Side-chain swaps in a minibinder against a bacterial DinB-like protein

The target was a bacterial DinB-like domain-containing protein.

Target sequence: MSDLAGLLRRLEDAKGELLSSLDGLGPEEFGWQRDSRSIRRAVEETVDRFNLYFSRYLARALGLPPPPCIVPAQLGSAREAAIAVQIAHRRLGNLLHDLRPEDLSRTVTIEGEGTVGLAALLERAVEQYRRCRDEVLTLRRAREEASGSP

Starting binder sequence: MSKKEKLYKRVLETLEEDMEDLKKEADKVVENSGDSGDDDSIEEFLELIYILAKLAIIYINILKAL

The two are predicted to dock like this:
């Protein structure tokens, strides 16, 4: 059952999983690219999706004014990336703080996607964190294999 | 209180929470420095100040757009 409390716990868990995948990450690993992908870019995209997509459409589903326009993330280090994730998560969490369980049935119309439920938006946010974590781990492994060093 | 005023208050509360998190990070840097103010601690503190400056610009833009 996708009750509000359960969704919020899963969202918090997924954030923690992403943050854990960034532990001990040095600057060479953070910026290392393979096929135009890097940990920096993966986390920047995740932060941007939280700030520009999830928070925007959650606010709209709740009948709140659209959130302010936010400059795309430009992350210089894994430490800055972790802080940016925490801030983006808390910004979303502030919209969720006043939610009642009955609000999960609210919807929003998203161009190109149709009508999307609030619960589905939260599920997508959970998946975004987990996809980012998976890409971070994949890129860490790929760099280790490409360099041949531990 | 109007809906806009309630939104301003919520944004400012979020800013306050972010500032508290950054202050906690700064306190850790100071505590780990052991009163020496060594070069590594100073650079960590300067990085936190840089992150604070970037965050402040973001919140200024958020508040201006409300």
């Amino acid at each position: 059952m996708s009750d509000l409390a359960g969704l919020l716990r899963r969202l918090e868990d997924a954030k923690g999983e992403l943050l854990s995948s960034l532990d001990g990450l040095g600057p060479e690993e953070f910026g290392w690219q393979r096929d135009s992908r890097s940990i920096r870019r993966a986390v920047e995209e995740t932060v941007d999706r939280f700030n520009l997509y999830f928070s925007r459409y959650l606010a709209r589903a709740l009948g709140l004014p659209p959130p302010p326009c936010i400059v795309p993330a430009q992350l210089g280090s894994a430490r800055e990336a972790a802080i940016a994730v925490q801030i983006a998560h808390r910004r979303l969490g502030n919209l969720l703080h006043d939610l009642r369980p009955e609000d999960l049935s609210r919807t929003v119309t998203i161009e190109g996607e149709g009508t999307v439920g609030l619960a589905a938006l939260l599920e997508r946010a959970v998946e975004q964190y987990r996809r980012c974590r998976d890409e971070v781990l994949t890129l860490r492994r790929a760099r280790e294999e490409a360099s041949g060093s531990p | 209180m109007s809906k806009k005023e309630k939104l301003y208050k919520r944004v400012l509360e979020t800013l306050e929470e972010d500032m508290e998190d950054l202050k906690k990070e700064a306190d850790k840097v100071v505590e780990n420095s052991g009163d020496s103010g060594d070069d590594d601690s100073i650079e960590e503190f300067l990085e936190l100040i840089y992150i604070l400056a970037k965050l402040a610009i973001i919140y200024i833009n958020i508040l201006k757009a409300l």

All structures and effects on binding were computed, not measured, and each outcome reflects how a predicted interface was judged.

The first design combined Arg10 to Tyr, Asp18 to Gly, Leu55 to Phe and Asn61 to Ser, and the predicted outcome was a loss of affinity. In the starting binder, Arg10 and Asp18 had formed salt bridges with target Asp98 and Arg90, Leu55 had rested against Ile87, and Asn61 had grazed Pro68. The variant could not be placed reliably, and no single swap could be blamed. The starting binder remained the incumbent, the best design so far.

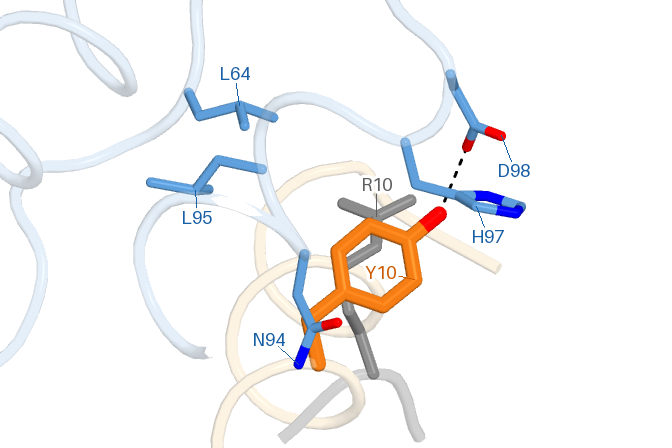
Arg10 to Tyr near target Asn94, His97 and Asp98, with the old side chain gray, the new one orange and target residues blue. These views use one predicted model apiece and draw its polar contacts as dashes; a bond that most other predictions lack is treated as absent in the text.

In the design carrying Thr14 to Asp, Asp18 to Thr, Tyr50 to Lys and Asn61 to Ile, the modelled interaction was strengthened. Position 14 traded a hydrogen bond to target Asn94 for contact with Arg90, and Thr18 hydrogen-bonded to that arginine in place of the former salt bridge. Position 50 stayed off the interface, while Ile61 brushed target Cys69. The binder also shifted, losing the bridge from its Asp21 to Arg90 but bringing Lys3 and Lys4 against target Pro65, and Tyr8 against Pro67. Credit could not be divided, and all four swaps were carried forward.

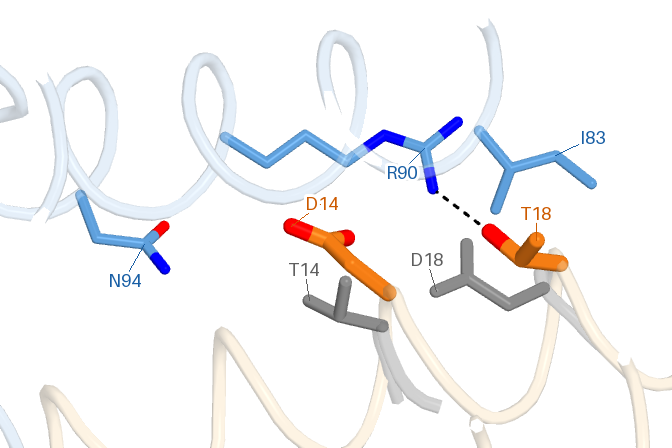
Thr14 to Asp and Asp18 to Thr near target Ile83, Arg90 and Asn94, with the old binder overlaid on the new pose.

Leu48 to Asn was evaluated next, and gave a much looser predicted binder than the incumbent. Leu48, in the binder's second helix, had lain against target Arg79, and the variant had no dependable pose. Leucine probably covered the nonpolar stem of the arginine, a role poorly suited to a small polar amide.

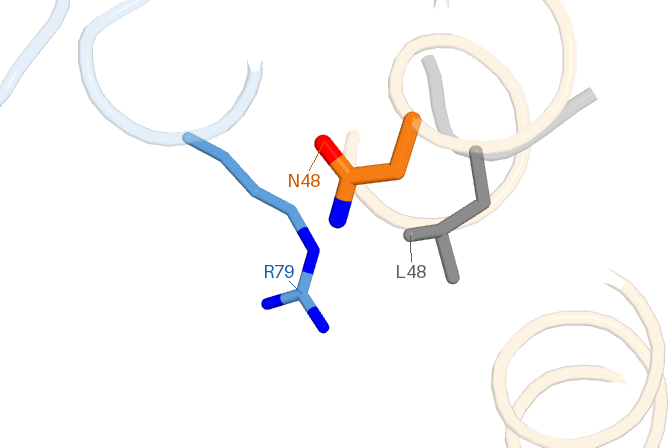
Leu48 to Asn beside target Arg79, overlaid on the earlier pose.

Judged against the incumbent, Lys4 to Ala diminished predicted binding. Alanine still touched target Pro65, as the lysine had, but the binder's neighboring Lys3 lost its contact with that proline. The longer side chain may have helped seat the start of the first helix.

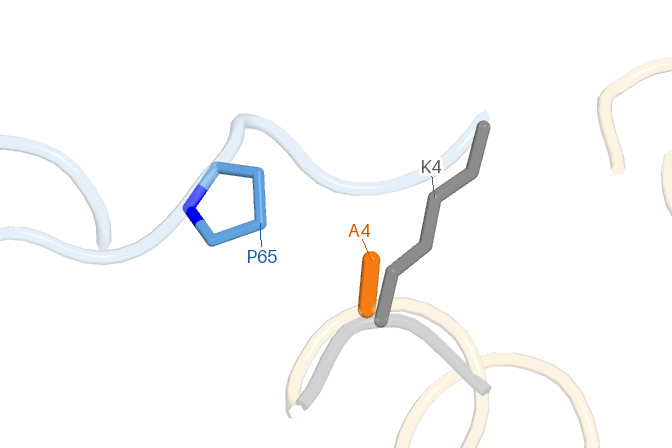
Lys4 to Ala beside target Pro65.

For Arg10 to Asn, Val11 to Asn, Leu15 to Trp and Glu47 to Ser together, the predicted outcome was a large loss of affinity. Arg10 had contacted target Asn94 and His97, Val11 had met Arg91, Leu15 had met Ile87, and Glu47 had hydrogen-bonded to Ser77. No trustworthy complex emerged, so the effects of added polarity, added bulk and lost charge could not be separated.

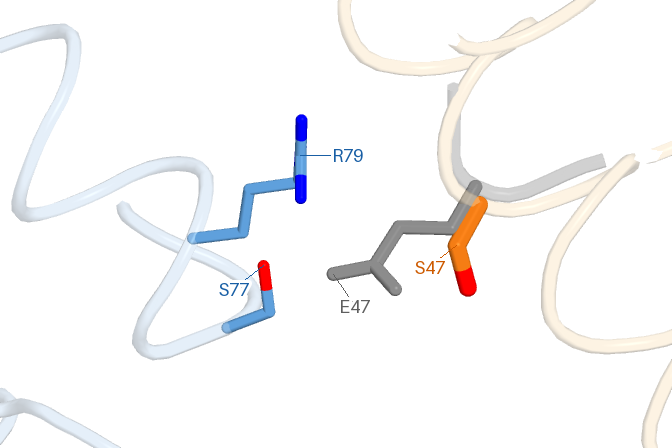
Glu47 to Ser near target Ser77 and Arg79, overlaid on the earlier pose.

In the Ile51 to Phe design, the modelled interaction was greatly weakened. Ile51 had nestled among target Arg79, Glu80 and Ile83, whereas the variant's placement was uncertain. Both residues are hydrophobic, which suggested that the rigid ring was the wrong size or shape for the site.

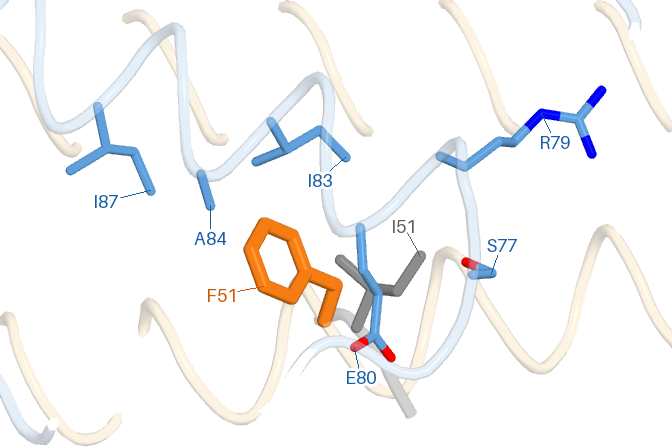
Ile51 to Phe among target Arg79, Glu80, Ile83 and Ile87.

The next design joined Tyr8 to Phe, Glu25 to Lys, Glu47 to Asp and Leu48 to Lys, and was predicted to bind far more loosely than the incumbent. Tyr8 had hydrogen-bonded to the backbone of target Pro66 and lain along Pro67 and Pro68. Glu47 had bonded to target Ser77, while Glu25 and Leu48 had both engaged Arg79. The variant had no reliable pose. Placing lysines by that arginine may have caused repulsion, although the lost tyrosine hydroxyl or the shorter acid could also have contributed.

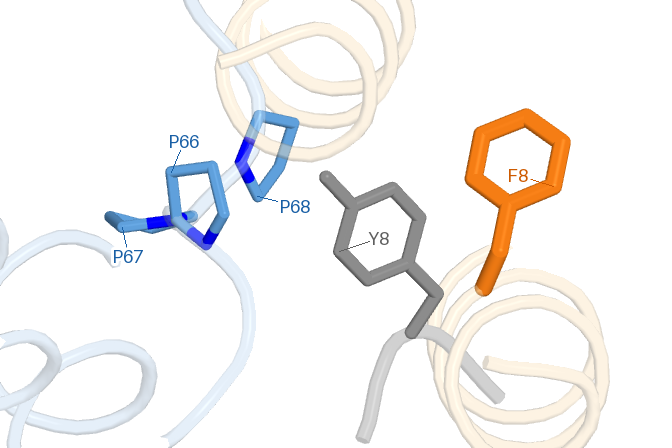
Tyr8 to Phe beside target Pro66, Pro67 and Pro68, overlaid on the earlier pose.

Relative to the incumbent, Glu25 to Asp improved predicted binding. The glutamate had formed a salt bridge with target Arg79, while the shorter aspartate kept the charge but made no lasting contact. The contacts did not explain the gain, though the bridge was evidently dispensable. This design became the incumbent.

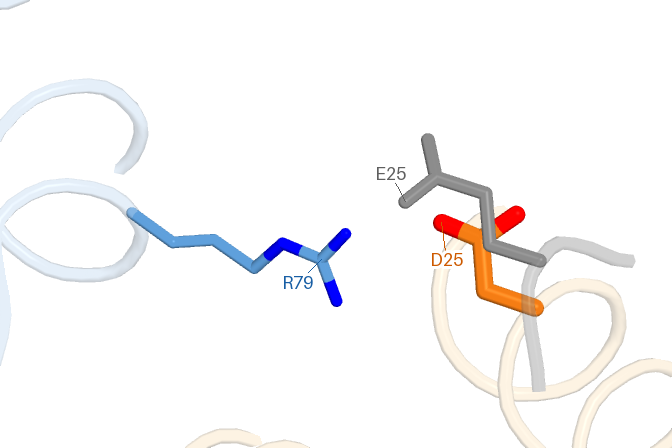
Glu25 to Asp near target Arg79.

For Tyr8 to Arg, the prediction was a large loss of affinity. The tyrosine had lain on target Pro67 and Pro68, but arginine found no stable partner. Binder Lys3 moved from target Pro65 to Leu64, Leu7 reached Asn94, and Glu44 lost a salt bridge with Arg79. Aromatic rings stack well on prolines, and a flexible, charged chain was probably a poor substitute.

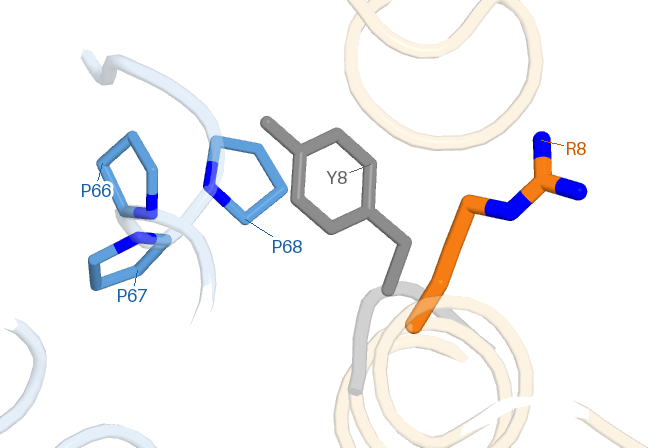
Tyr8 to Arg beside target Pro66, Pro67 and Pro68.

In the Ile58 to Glu design, the modelled interaction was greatly strengthened. Ile58, in the second helix, had only skimmed target Ile70, whereas glutamate lay against Cys69 and formed a salt bridge with Arg91. Binder Leu7 gained contacts with target Pro67 and Asn94, and Tyr8 gained a hydrogen bond to the Pro65 backbone, although Lys3 left that proline. Exchanging an underused hydrophobic residue for a charge partner plausibly accounted for the gain, and the swap was kept.

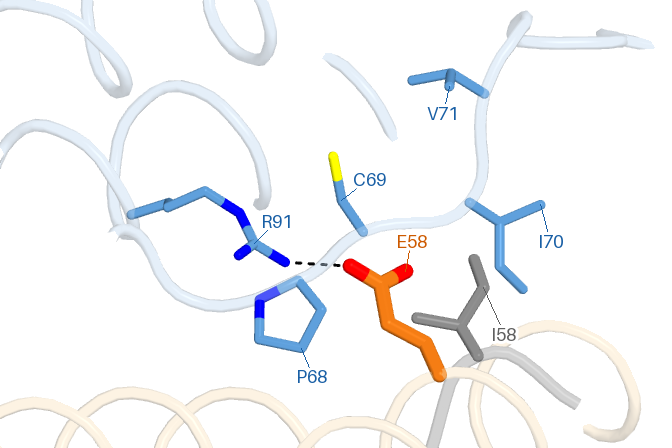
Ile58 to Glu near target Cys69, Ile70 and Arg91.

Lys23 to Ser was then evaluated, and the resulting binder was predicted to be about as tight as the incumbent. Neither residue at this first-helix position held a contact with the target, and an added contact between binder Tyr8 and target Pro65 brought no evident benefit. The swap was not kept.

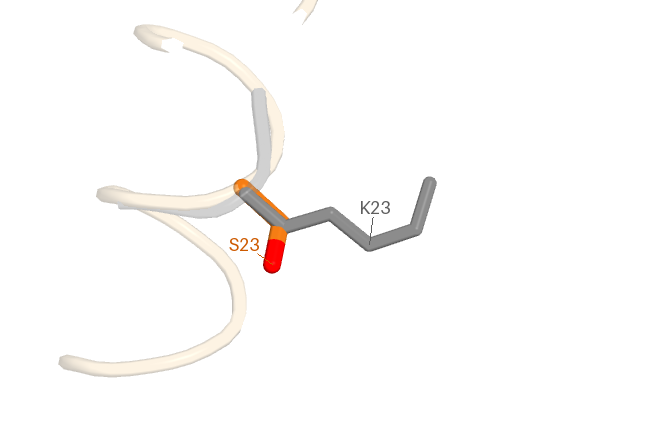
Lys23 to Ser, with no target residue close enough to draw.

Judged against the incumbent that now carried Glu58, Tyr8 to Arg sharply diminished predicted binding. Tyrosine had hydrogen-bonded to the backbone of target Pro65 and Pro66 and covered Pro66 through Pro68, none of which arginine reproduced. The binder shifted, gaining contacts from Glu17 and Asp21 to target Arg90 and from Thr18 to Ile87, while Leu7 and Val11 came away from Pro67. Contacts along the target helix apparently could not compensate for releasing the proline loop.

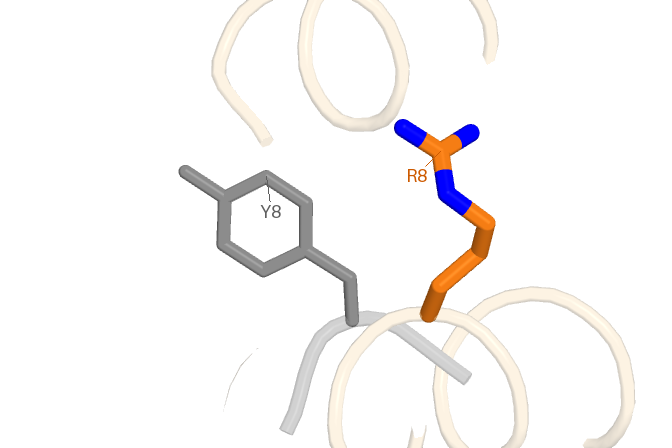
Tyr8 to Arg, with the old binder overlaid on the new pose and no target residue close enough to draw.

For Val11 to Gln, the predicted outcome was a loss of affinity. Valine had fitted against target Pro67 and Asn94, while glutamine only grazed Pro68, Arg91 and Asn94. Nearby, binder Leu7 slid from target Pro67 to Pro65, and Tyr8 lost its hydrogen bond to Pro65. The longer, polar side chain seemed to disturb the fit of its neighbors against the loop.

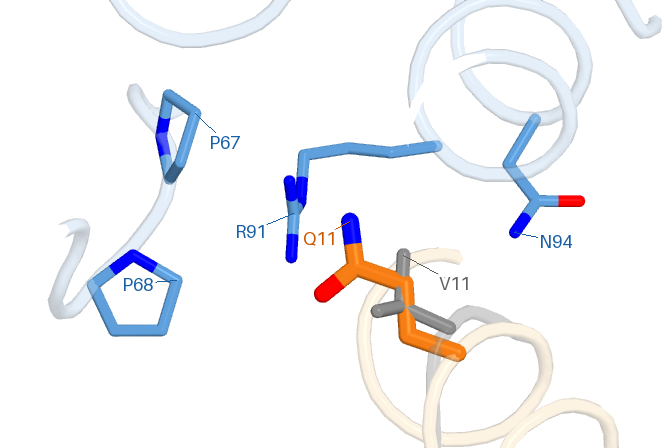
Val11 to Gln among target Pro67, Pro68, Arg91 and Asn94.

In the Ile60 to Thr design, the modelled interaction was essentially preserved. Neither side chain at this second-helix position engaged the target, which probably explained the tolerance. The incumbent was unchanged.

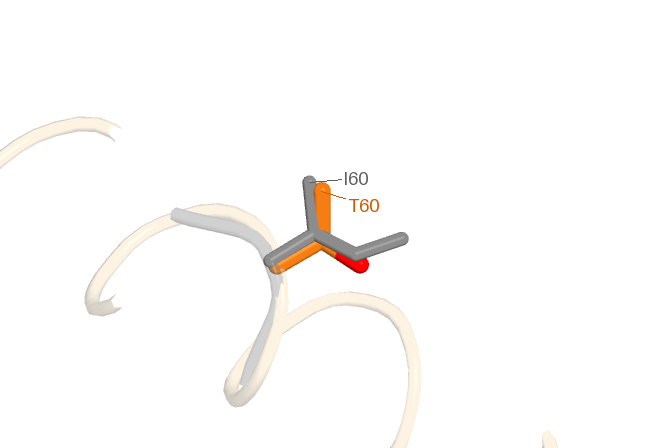
Ile60 to Thr, with no target residue close enough to draw.

A design combining Tyr8 to Arg, Met19 to Ile, Asp25 to Gly and Asp40 to Glu was predicted to bind much more loosely than the incumbent. Met19 and Asp40 had made no regular target contact, and Asp25 had only brushed target Arg79. The variant could not be positioned with confidence. Removing Tyr8 from the proline loop was the likeliest cause, since that swap had been damaging alone.

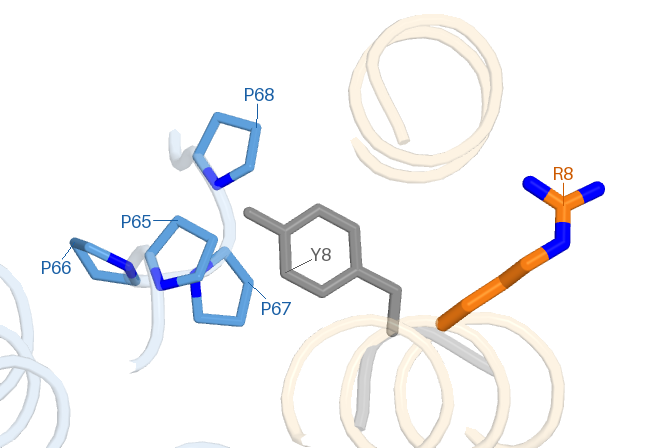
Tyr8 to Arg beside target Pro65 through Pro68, overlaid on the earlier pose.

Against the incumbent, Arg10 to Gln, Asp14 to Glu, Lys54 to Pro and Ile62 to Arg together greatly diminished predicted binding. Arg10 and Lys54 had formed salt bridges with target Asp98 and Glu80, Asp14 had engaged Arg90 and Asn94, and Ile62 had rested on Pro68. No credible pose remained. Both bridging charges were removed and proline may have distorted the second helix, but no cause was isolated.

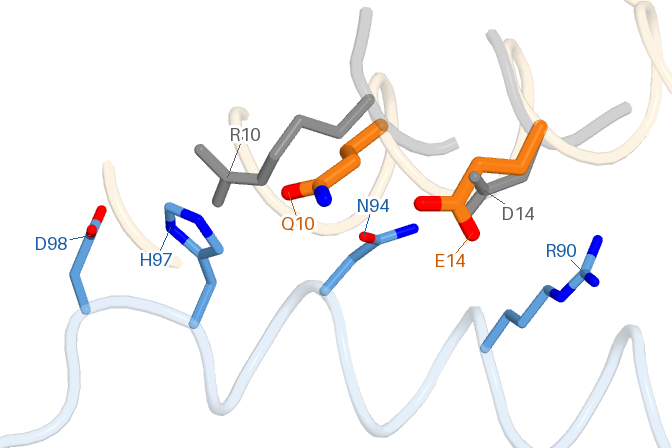
Arg10 to Gln and Asp14 to Glu near target Arg90, Asn94, His97 and Asp98, overlaid on the earlier pose.

The best design overall carried Thr14 to Asp, Asp18 to Thr, Glu25 to Asp, Tyr50 to Lys, Ile58 to Glu and Asn61 to Ile. Its interface was modelled with confidence, and its predicted binding was far better than that of the starting binder.

Final binder sequence: MSKKEKLYKRVLEDLEETMEDLKKDADKVVENSGDSGDDDSIEEFLELIKILAKLAIEYIIILKAL

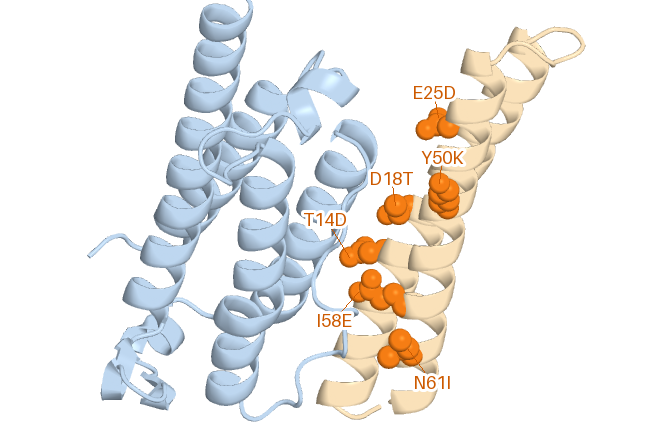
The final complex, with the target pale blue, the binder pale orange and side chains that differ from the start as orange spheres.

The predictions favored a binder that gripped both the target's proline loop and its helix from Arg79 to His97. At the loop, single swaps supported tyrosine at binder position 8, a compact nonpolar residue at 11 and lysine over alanine at 4. Along the helix, they supported aliphatic side chains at 48 and 51 and, most strikingly, glutamate at 58 to pair with target Arg91. Aspartate was preferred to glutamate at 25, for unclear reasons.

Other features of the favored interface were not tested singly. Binder Arg10 paired with target Asp98, Lys54 with Glu80, and Glu44 and Glu47 with Arg79, while Asp14 and Thr18 met Arg90. Binder Leu15, Leu22 and Leu55 covered target Ile83 and Ile87, and Leu7, Ile61 and Ile62 lined the loop. Positions 23 and 60 tolerated small polar residues. The predictions argued against arginine at 8, glutamine at 11, asparagine at 48 and phenylalanine at 51, and against changing several established contacts at once in ways that removed their charge partners or altered their fit.